Substitutions in a minibinder against a LexA family protein

The target is a LexA family protein from Bacillota, or possibly one domain of it. The binding site spans several strands, a short helical stretch and neighbouring loops.

Target sequence: MIDGKTDNKRCVLSGARPSVQTKRIEKINPAFINTGICGVIPCGTPTEQNELIEEYVPLPVALFGEGDFFILRASGESMIDAGIHDGDLVVIRRDIEPRVGDIVAALVDNHESTLKTLYRDPEGKCVILHPENSTMDDIRVKDCVIQGVAVNVIKSLKRH

Starting binder, 77 residues: QKIKLSKKEQNSFIISVLILINFAEEYIENGKAKEFLEIFEEYFEYFIQMFELIDEDSPEFLEVKEAFEEARERLLQ

The predicted pose of the binder on its target:
């Protein structure tokens, strides 16, 4: 494990709550996981965490498998060289171990979630959160909470 | 029988369709359209039925419906 640690008090953002579309199809019923979208990874009680969820989206199980997911709405330009742009939806998986080179959702200092590529200081003294944007500097911290690993980016239809 | 979606339900549905479209386009670009159809036909049939049931005509909804239909045509080529 890279010096970031998995928080034992994980945010419970994905759930089994069916969407309207999954409840209304009696003949065809493919499997979905109802997954929360949040702009900030919530910390705190389950009630406080639910208040930060913008909406729920059913994720096809056949595409993502069974797992513990949430969706982060990307903000800003720190990951543009990795193809993640402002407003993109990033699917985060919480139940796998992050590795060097992964894009992660990380909590730094004031509990704000950020998307960065994960590296480790050669001397092992800090975690390096690397923006995929050549105009921005690495963030070096002694520790941080790694909320999960980015496993997919969902692009909107608007391209202009 | 048509159904009407709340704004949140419409957003949730649109994003769910976009997810399937995004993966379909990736498989098509990699020459794997037949594999995608074999695995995900149930999801396409589900969304086809939902598009017939949902009574919405907002520009975003119609744009996603068109994109979904285009992706399906490309998979069948």

Every structure and binding outcome described here is a computed prediction, and nothing has been measured. Each round alters the working design, meaning the best binder so far. Substitutions are always in the binder, and target residues are marked as such.

1. Ile3Met, Tyr43Asp and Met50Val enter together. Ile3 and Met50 have no stable target contact, while Tyr43, on helix 2, rests against target Pro30, Ala31, Phe32, Pro60 and Ala62 and hydrogen-bonds to the backbone of target Ala31, Val61 and Ala62. The set is expected to hurt greatly and is dropped. The binder can no longer be placed reliably. Losing the tyrosine is the likeliest cause, though this round does not isolate it.

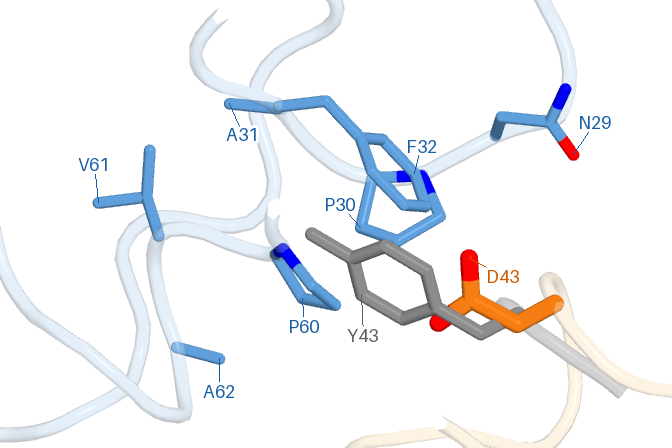
Tyr43Asp, with the old side chain in gray, the new in orange, and target residues including Pro30, Phe32 and Pro60 in blue. Dashes in these pictures mark polar contacts in a single prediction; the description keeps to bonds found in a majority of the models.

2. Phe47Tyr adds a hydroxyl to a helix 2 ring that lies against target Phe32. It is expected to help, and it joins the working design. Tyr47 keeps the same partner, while binder Ser16 loses its hydrogen bond to target Pro58 and binder Val64 leaves target Leu157. These contacts do not explain the gain.

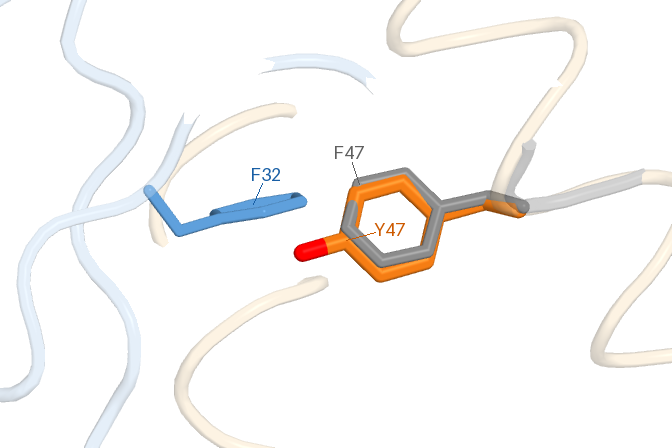
Phe47Tyr beside target Phe32.

3. Ile19Met replaces a branched helix 1 side chain that meets target Phe64 and Ile154. This is expected to hurt, so Ile19 stays. Methionine keeps both partners and also reaches target Leu59 and Pro60, but its longer, flexible chain may crowd this hydrophobic patch.

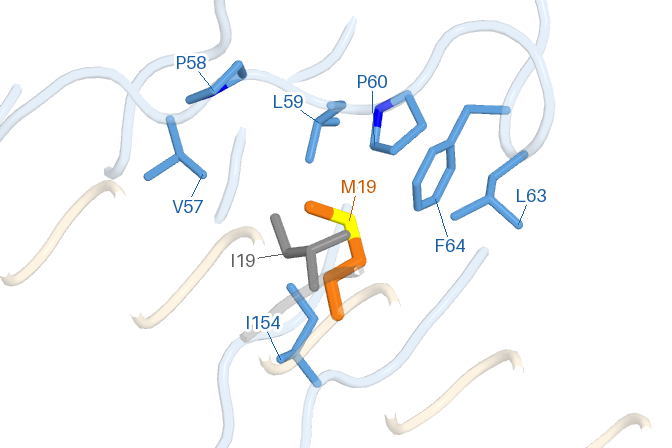
Ile19Met among target Leu59, Pro60, Phe64 and Ile154.

4. Tyr47Val exchanges the ring touching target Phe32 for a small branched group. Expected to hurt badly, it is set aside. Valine makes no lasting target contact, and binder Glu45 and Gln49 both lose target Ile28. It is probably too short to reach the target's phenylalanine.

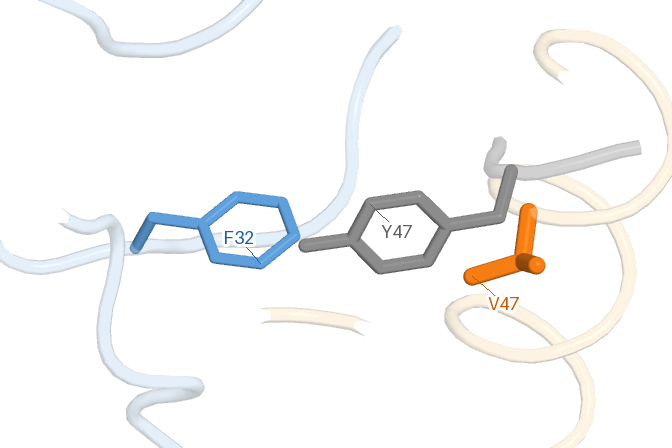
Tyr47Val with target Phe32.

5. Tyr43Asp, now alone, replaces the residue that packs between target Pro30, Phe32 and Pro60 and hydrogen-bonds to the nearby backbone. The substitution is expected to hurt severely and is rejected. Aspartate only grazes those three residues, and the binder shifts. A short, charged group seems unable to fill this largely nonpolar space or reach the backbone, which could account for much of round 1.

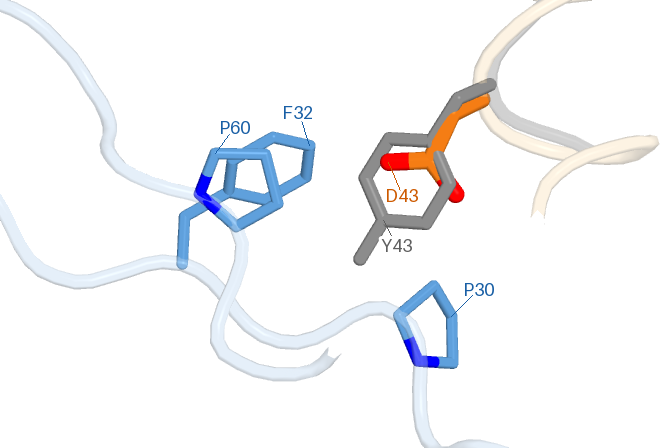
Tyr43Asp near target Pro30, Phe32 and Pro60, with the old binder overlaid on the new pose.

6. Ala67Ile enlarges a helix 3 residue that sits against target Leu157. It is expected to hurt, and alanine is retained. Despite its size, isoleucine hardly meets that leucine, and binder Asn22 loses its packing with target Ile154. The added bulk may disturb how this end of the target lies on the binder.

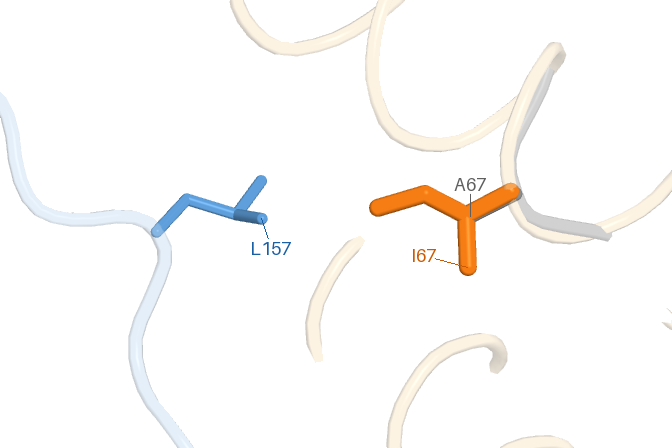
Ala67Ile near target Leu157, with the old binder overlaid on the new pose.

7. Glu29Gln removes a charge from a helix 1 position with no regular target partner. It is expected to make little difference and is not kept. Glutamine also stays off the interface, which probably explains the indifference, although binder Ile15 picks up target Ile37.

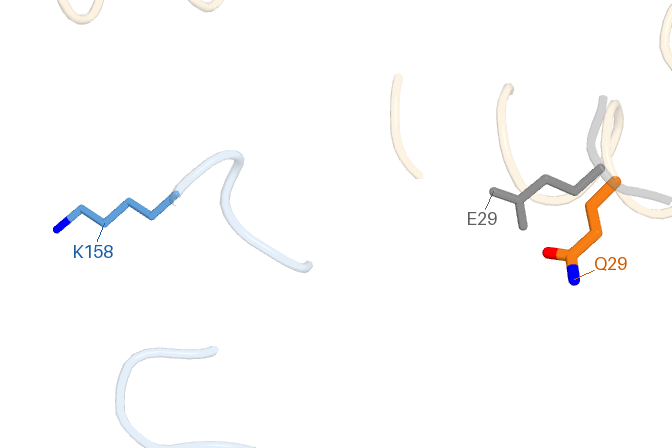
Glu29Gln with target Lys158.

8. Asn11Ser shortens a helix 1 residue that just brushes target Glu55. Predicted binding is essentially unchanged, and Asn11 remains. Serine hydrogen-bonds to that glutamate, while the binder shifts and its Gln49 loses target Ile28. The new bond may gain little over bonds to water.

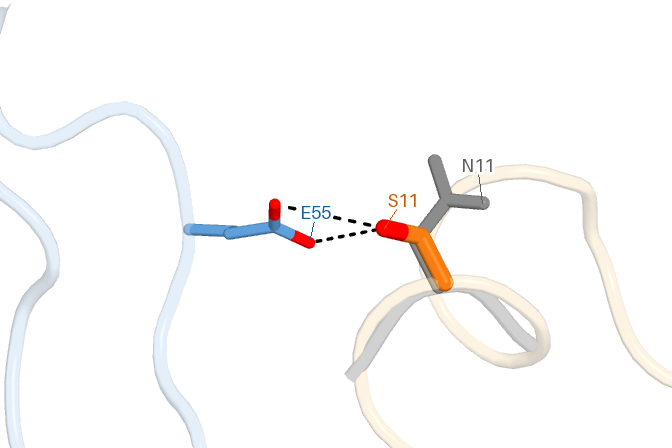
Asn11Ser beside target Glu55.

9. Asn11Gln, Tyr43His and Glu45Lys are combined. Asn11 lightly touches target Glu55, Tyr43 bridges the target segments around Ala31 and Ala62, and Glu45 lies against target Ile28. Together they are expected to hurt greatly, and none is kept. Gln11 has no stable partner, while Lys45 retains target Ile28. His43 still meets target Pro30, Phe32 and Pro60 and bonds to target Ala31, but loses the backbone bonds to target Val61 and Ala62. Its shorter reach is a plausible cause, though the other substitutions may contribute.

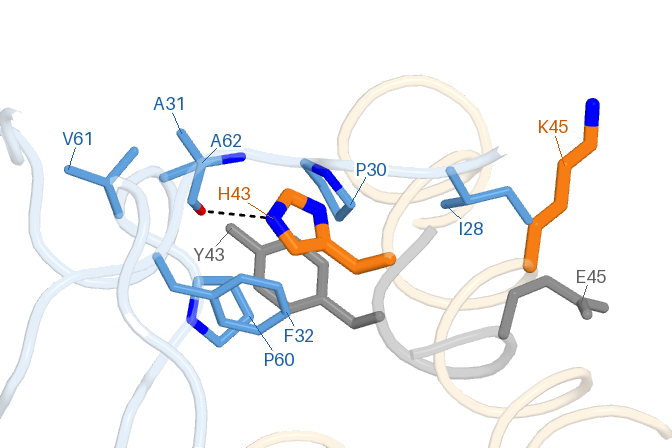
Tyr43His and Glu45Lys with target Ile28, Pro30, Ala31, Phe32, Pro60, Val61 and Ala62.

10. Ile19Tyr puts an aromatic ring where isoleucine contacts target Phe64 and Ile154. This is expected to hurt badly, leaving the working design as it is. Tyrosine adds target Leu59 and Val91 to those partners, but binder Asn22 loses target Ile154 and binder Glu45 loses target Ile28. As with methionine, extra contacts may reflect crowding more than fit.

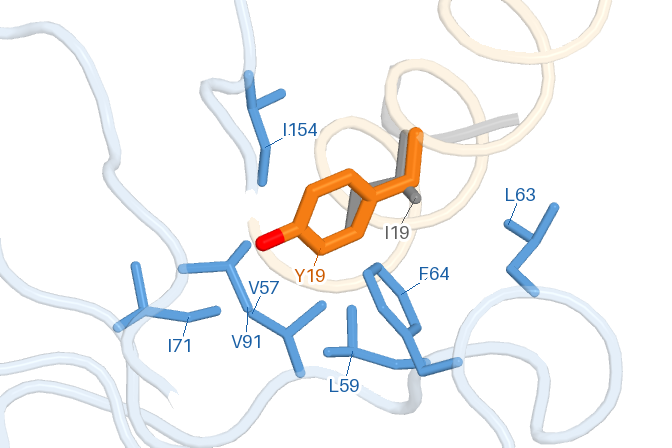
Ile19Tyr among target Leu59, Phe64, Val91 and Ile154.

11. Ser16Gly removes a helix 1 side chain resting on target Pro58. It is expected neither to help nor to hurt appreciably, and Ser16 stays. Glycine scarcely reaches the proline, while binder Asn11 gains packing and a hydrogen bond with target Glu55 and binder Val64 regains target Leu157. These changes may offset one another.

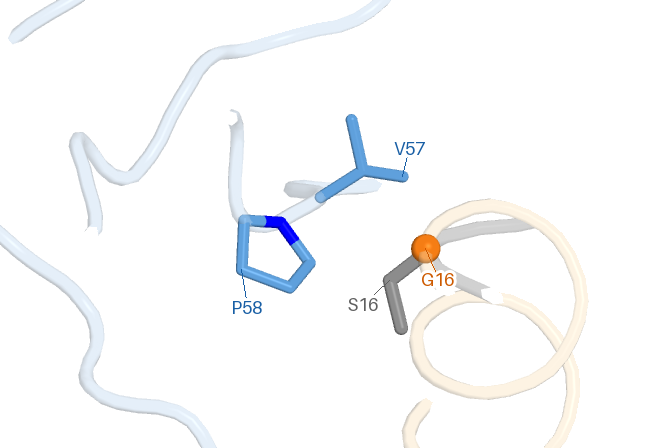
Ser16Gly beside target Val57 and Pro58.

12. Ile3Arg, Ser12Gly and Ile19Ala enter together. Ile3 lies in a loop with no stable target contact, Ser12 on helix 1 hydrogen-bonds to the backbone of target Tyr56, and Ile19 meets target Phe64 and Ile154. The combination is expected to help greatly, and all three join the working design. Arg3 remains off the interface, Gly12 skims target Glu55 through Pro58, and Ala19 keeps both partners. The binder shifts: its Ile15 gains target Ile154, its Leu20 gains target Leu63, and its Ser16 again bonds to the backbone of target Pro58, while its Asn22 and Phe40 lose packing. Smaller residues at 12 and 19 may let helix 1 settle closer, but their separate contributions are unknown.

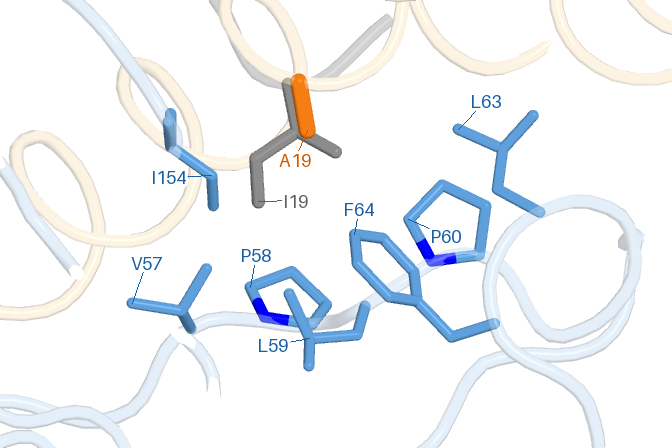
Ile19Ala among target Pro58, Leu63, Phe64 and Ile154.

13. Asn11Ser, Gly12Ser and Ala19Ile alter helix 1, where Asn11 now packs against target Glu55, Gly12 skims the same strand, and Ala19 touches target Phe64 and Ile154. The set is expected to hurt severely and is discarded. Ser11 hydrogen-bonds to target Glu55 and Ser12 to the backbone of target Tyr56. Ile19 keeps alanine's partners, but binder Ile15 loses target Ile154. Since Arg3 is still present and Asn11Ser is neutral in round 8, the added size at 12, 19 or both is the likely cause.

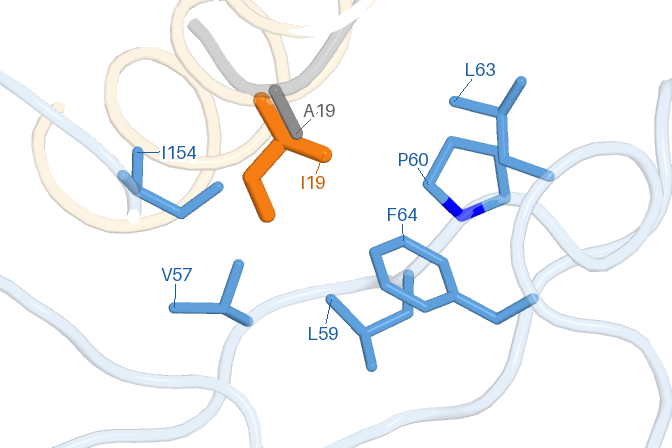
Ala19Ile among target Val57, Leu63, Phe64 and Ile154.

14. Ile15Val, Phe23Lys and Tyr46Asn change three packing residues. Ile15 contacts target Val57, Leu89 and Ile154; Phe23 contacts target Leu63, Phe64 and Asn152; and Tyr46 contacts target Pro30 and Phe32. These substitutions are expected to hurt and are not adopted. Val15 and Asn46 keep the same partners, whereas Lys23 holds only target Leu63. Trading a ring for a charge beside hydrophobic residues may be the main cost, although the round cannot separate the three.

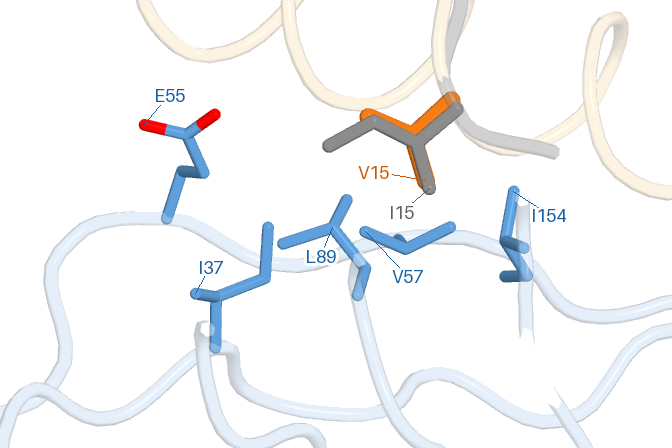
Ile15Val with target Val57, Leu89 and Ile154.

15. Tyr47His puts a smaller, more polar ring where tyrosine meets target Phe32. It is expected to hurt greatly, so Tyr47 stays. Histidine still touches that phenylalanine, but contacts elsewhere rearrange: binder Leu20 and Phe36 lose target Leu63, while binder Phe40 gains it. A larger, six-membered ring may seat helix 2 better.

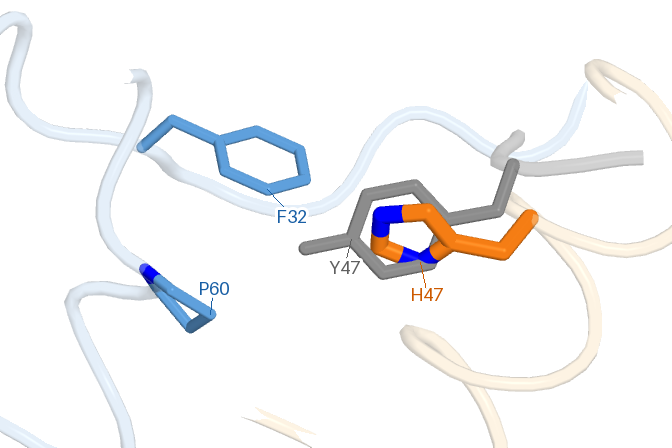
Tyr47His with target Phe32 and Pro60.

16. Glu63Asp shortens a helix 3 residue in marginal contact with target Leu157. Little change is expected, and Glu63 is retained. Aspartate is equally peripheral and carries the same charge, which probably explains the result.

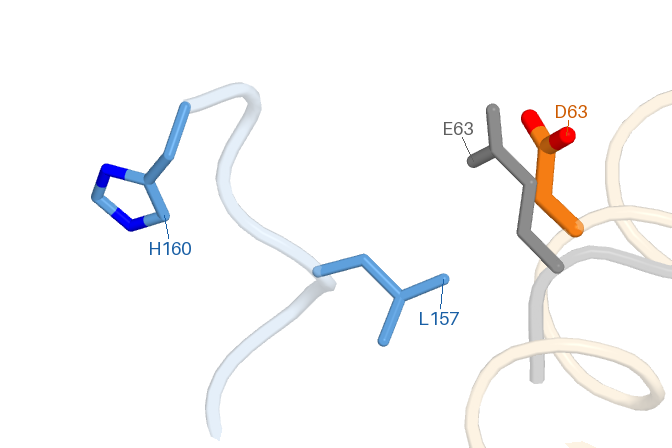
Glu63Asp near target Leu157 and His160.

The best design overall comes from round 12 and carries Ile3Arg, Ser12Gly, Ile19Ala and Phe47Tyr. It is predicted to bind far better than the starting binder, and its interface is modelled with confidence.

Final sequence: QKRKLSKKEQNGFIISVLALINFAEEYIENGKAKEFLEIFEEYFEYYIQMFELIDEDSPEFLEVKEAFEEARERLLQ

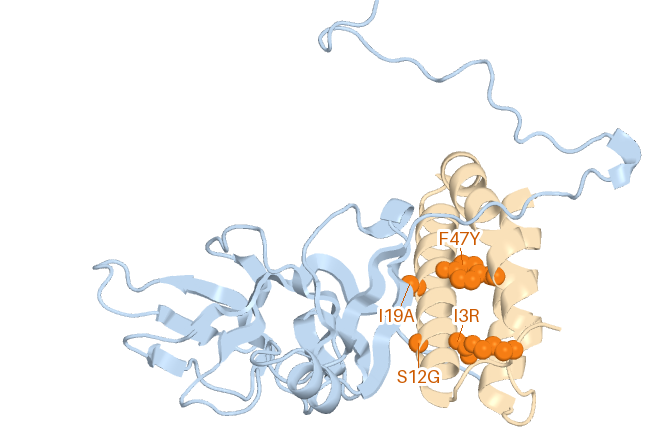
The final complex, with the target in pale blue, the binder in pale orange, and side chains that differ from the start as orange spheres.

Against this target, the predictions favor two tyrosines on binder helix 2. Tyr43 packs among target Pro30, Phe32 and Pro60 while hydrogen-bonding to the target backbone, and Tyr47 lies against target Phe32. On helix 1, they favor the small pair Gly12 and Ala19, with hydrophobic Ile15 against target Val57, Leu89 and Ile154 and aromatic Phe23 against target Leu63 and Phe64. Binder Ile15, Phe23 and Tyr46 are tested only as a group. On helix 3, a small Ala67 suits target Leu157, while the substitutions tried singly at binder positions 11, 16, 29 and 63 matter little.

The predictions disfavor aspartate and possibly histidine at binder position 43, valine or histidine at 47, long or bulky side chains at 19, and isoleucine at 67. An added contact or hydrogen bond does not by itself improve predicted binding, and a close fit of the helices appears to matter more.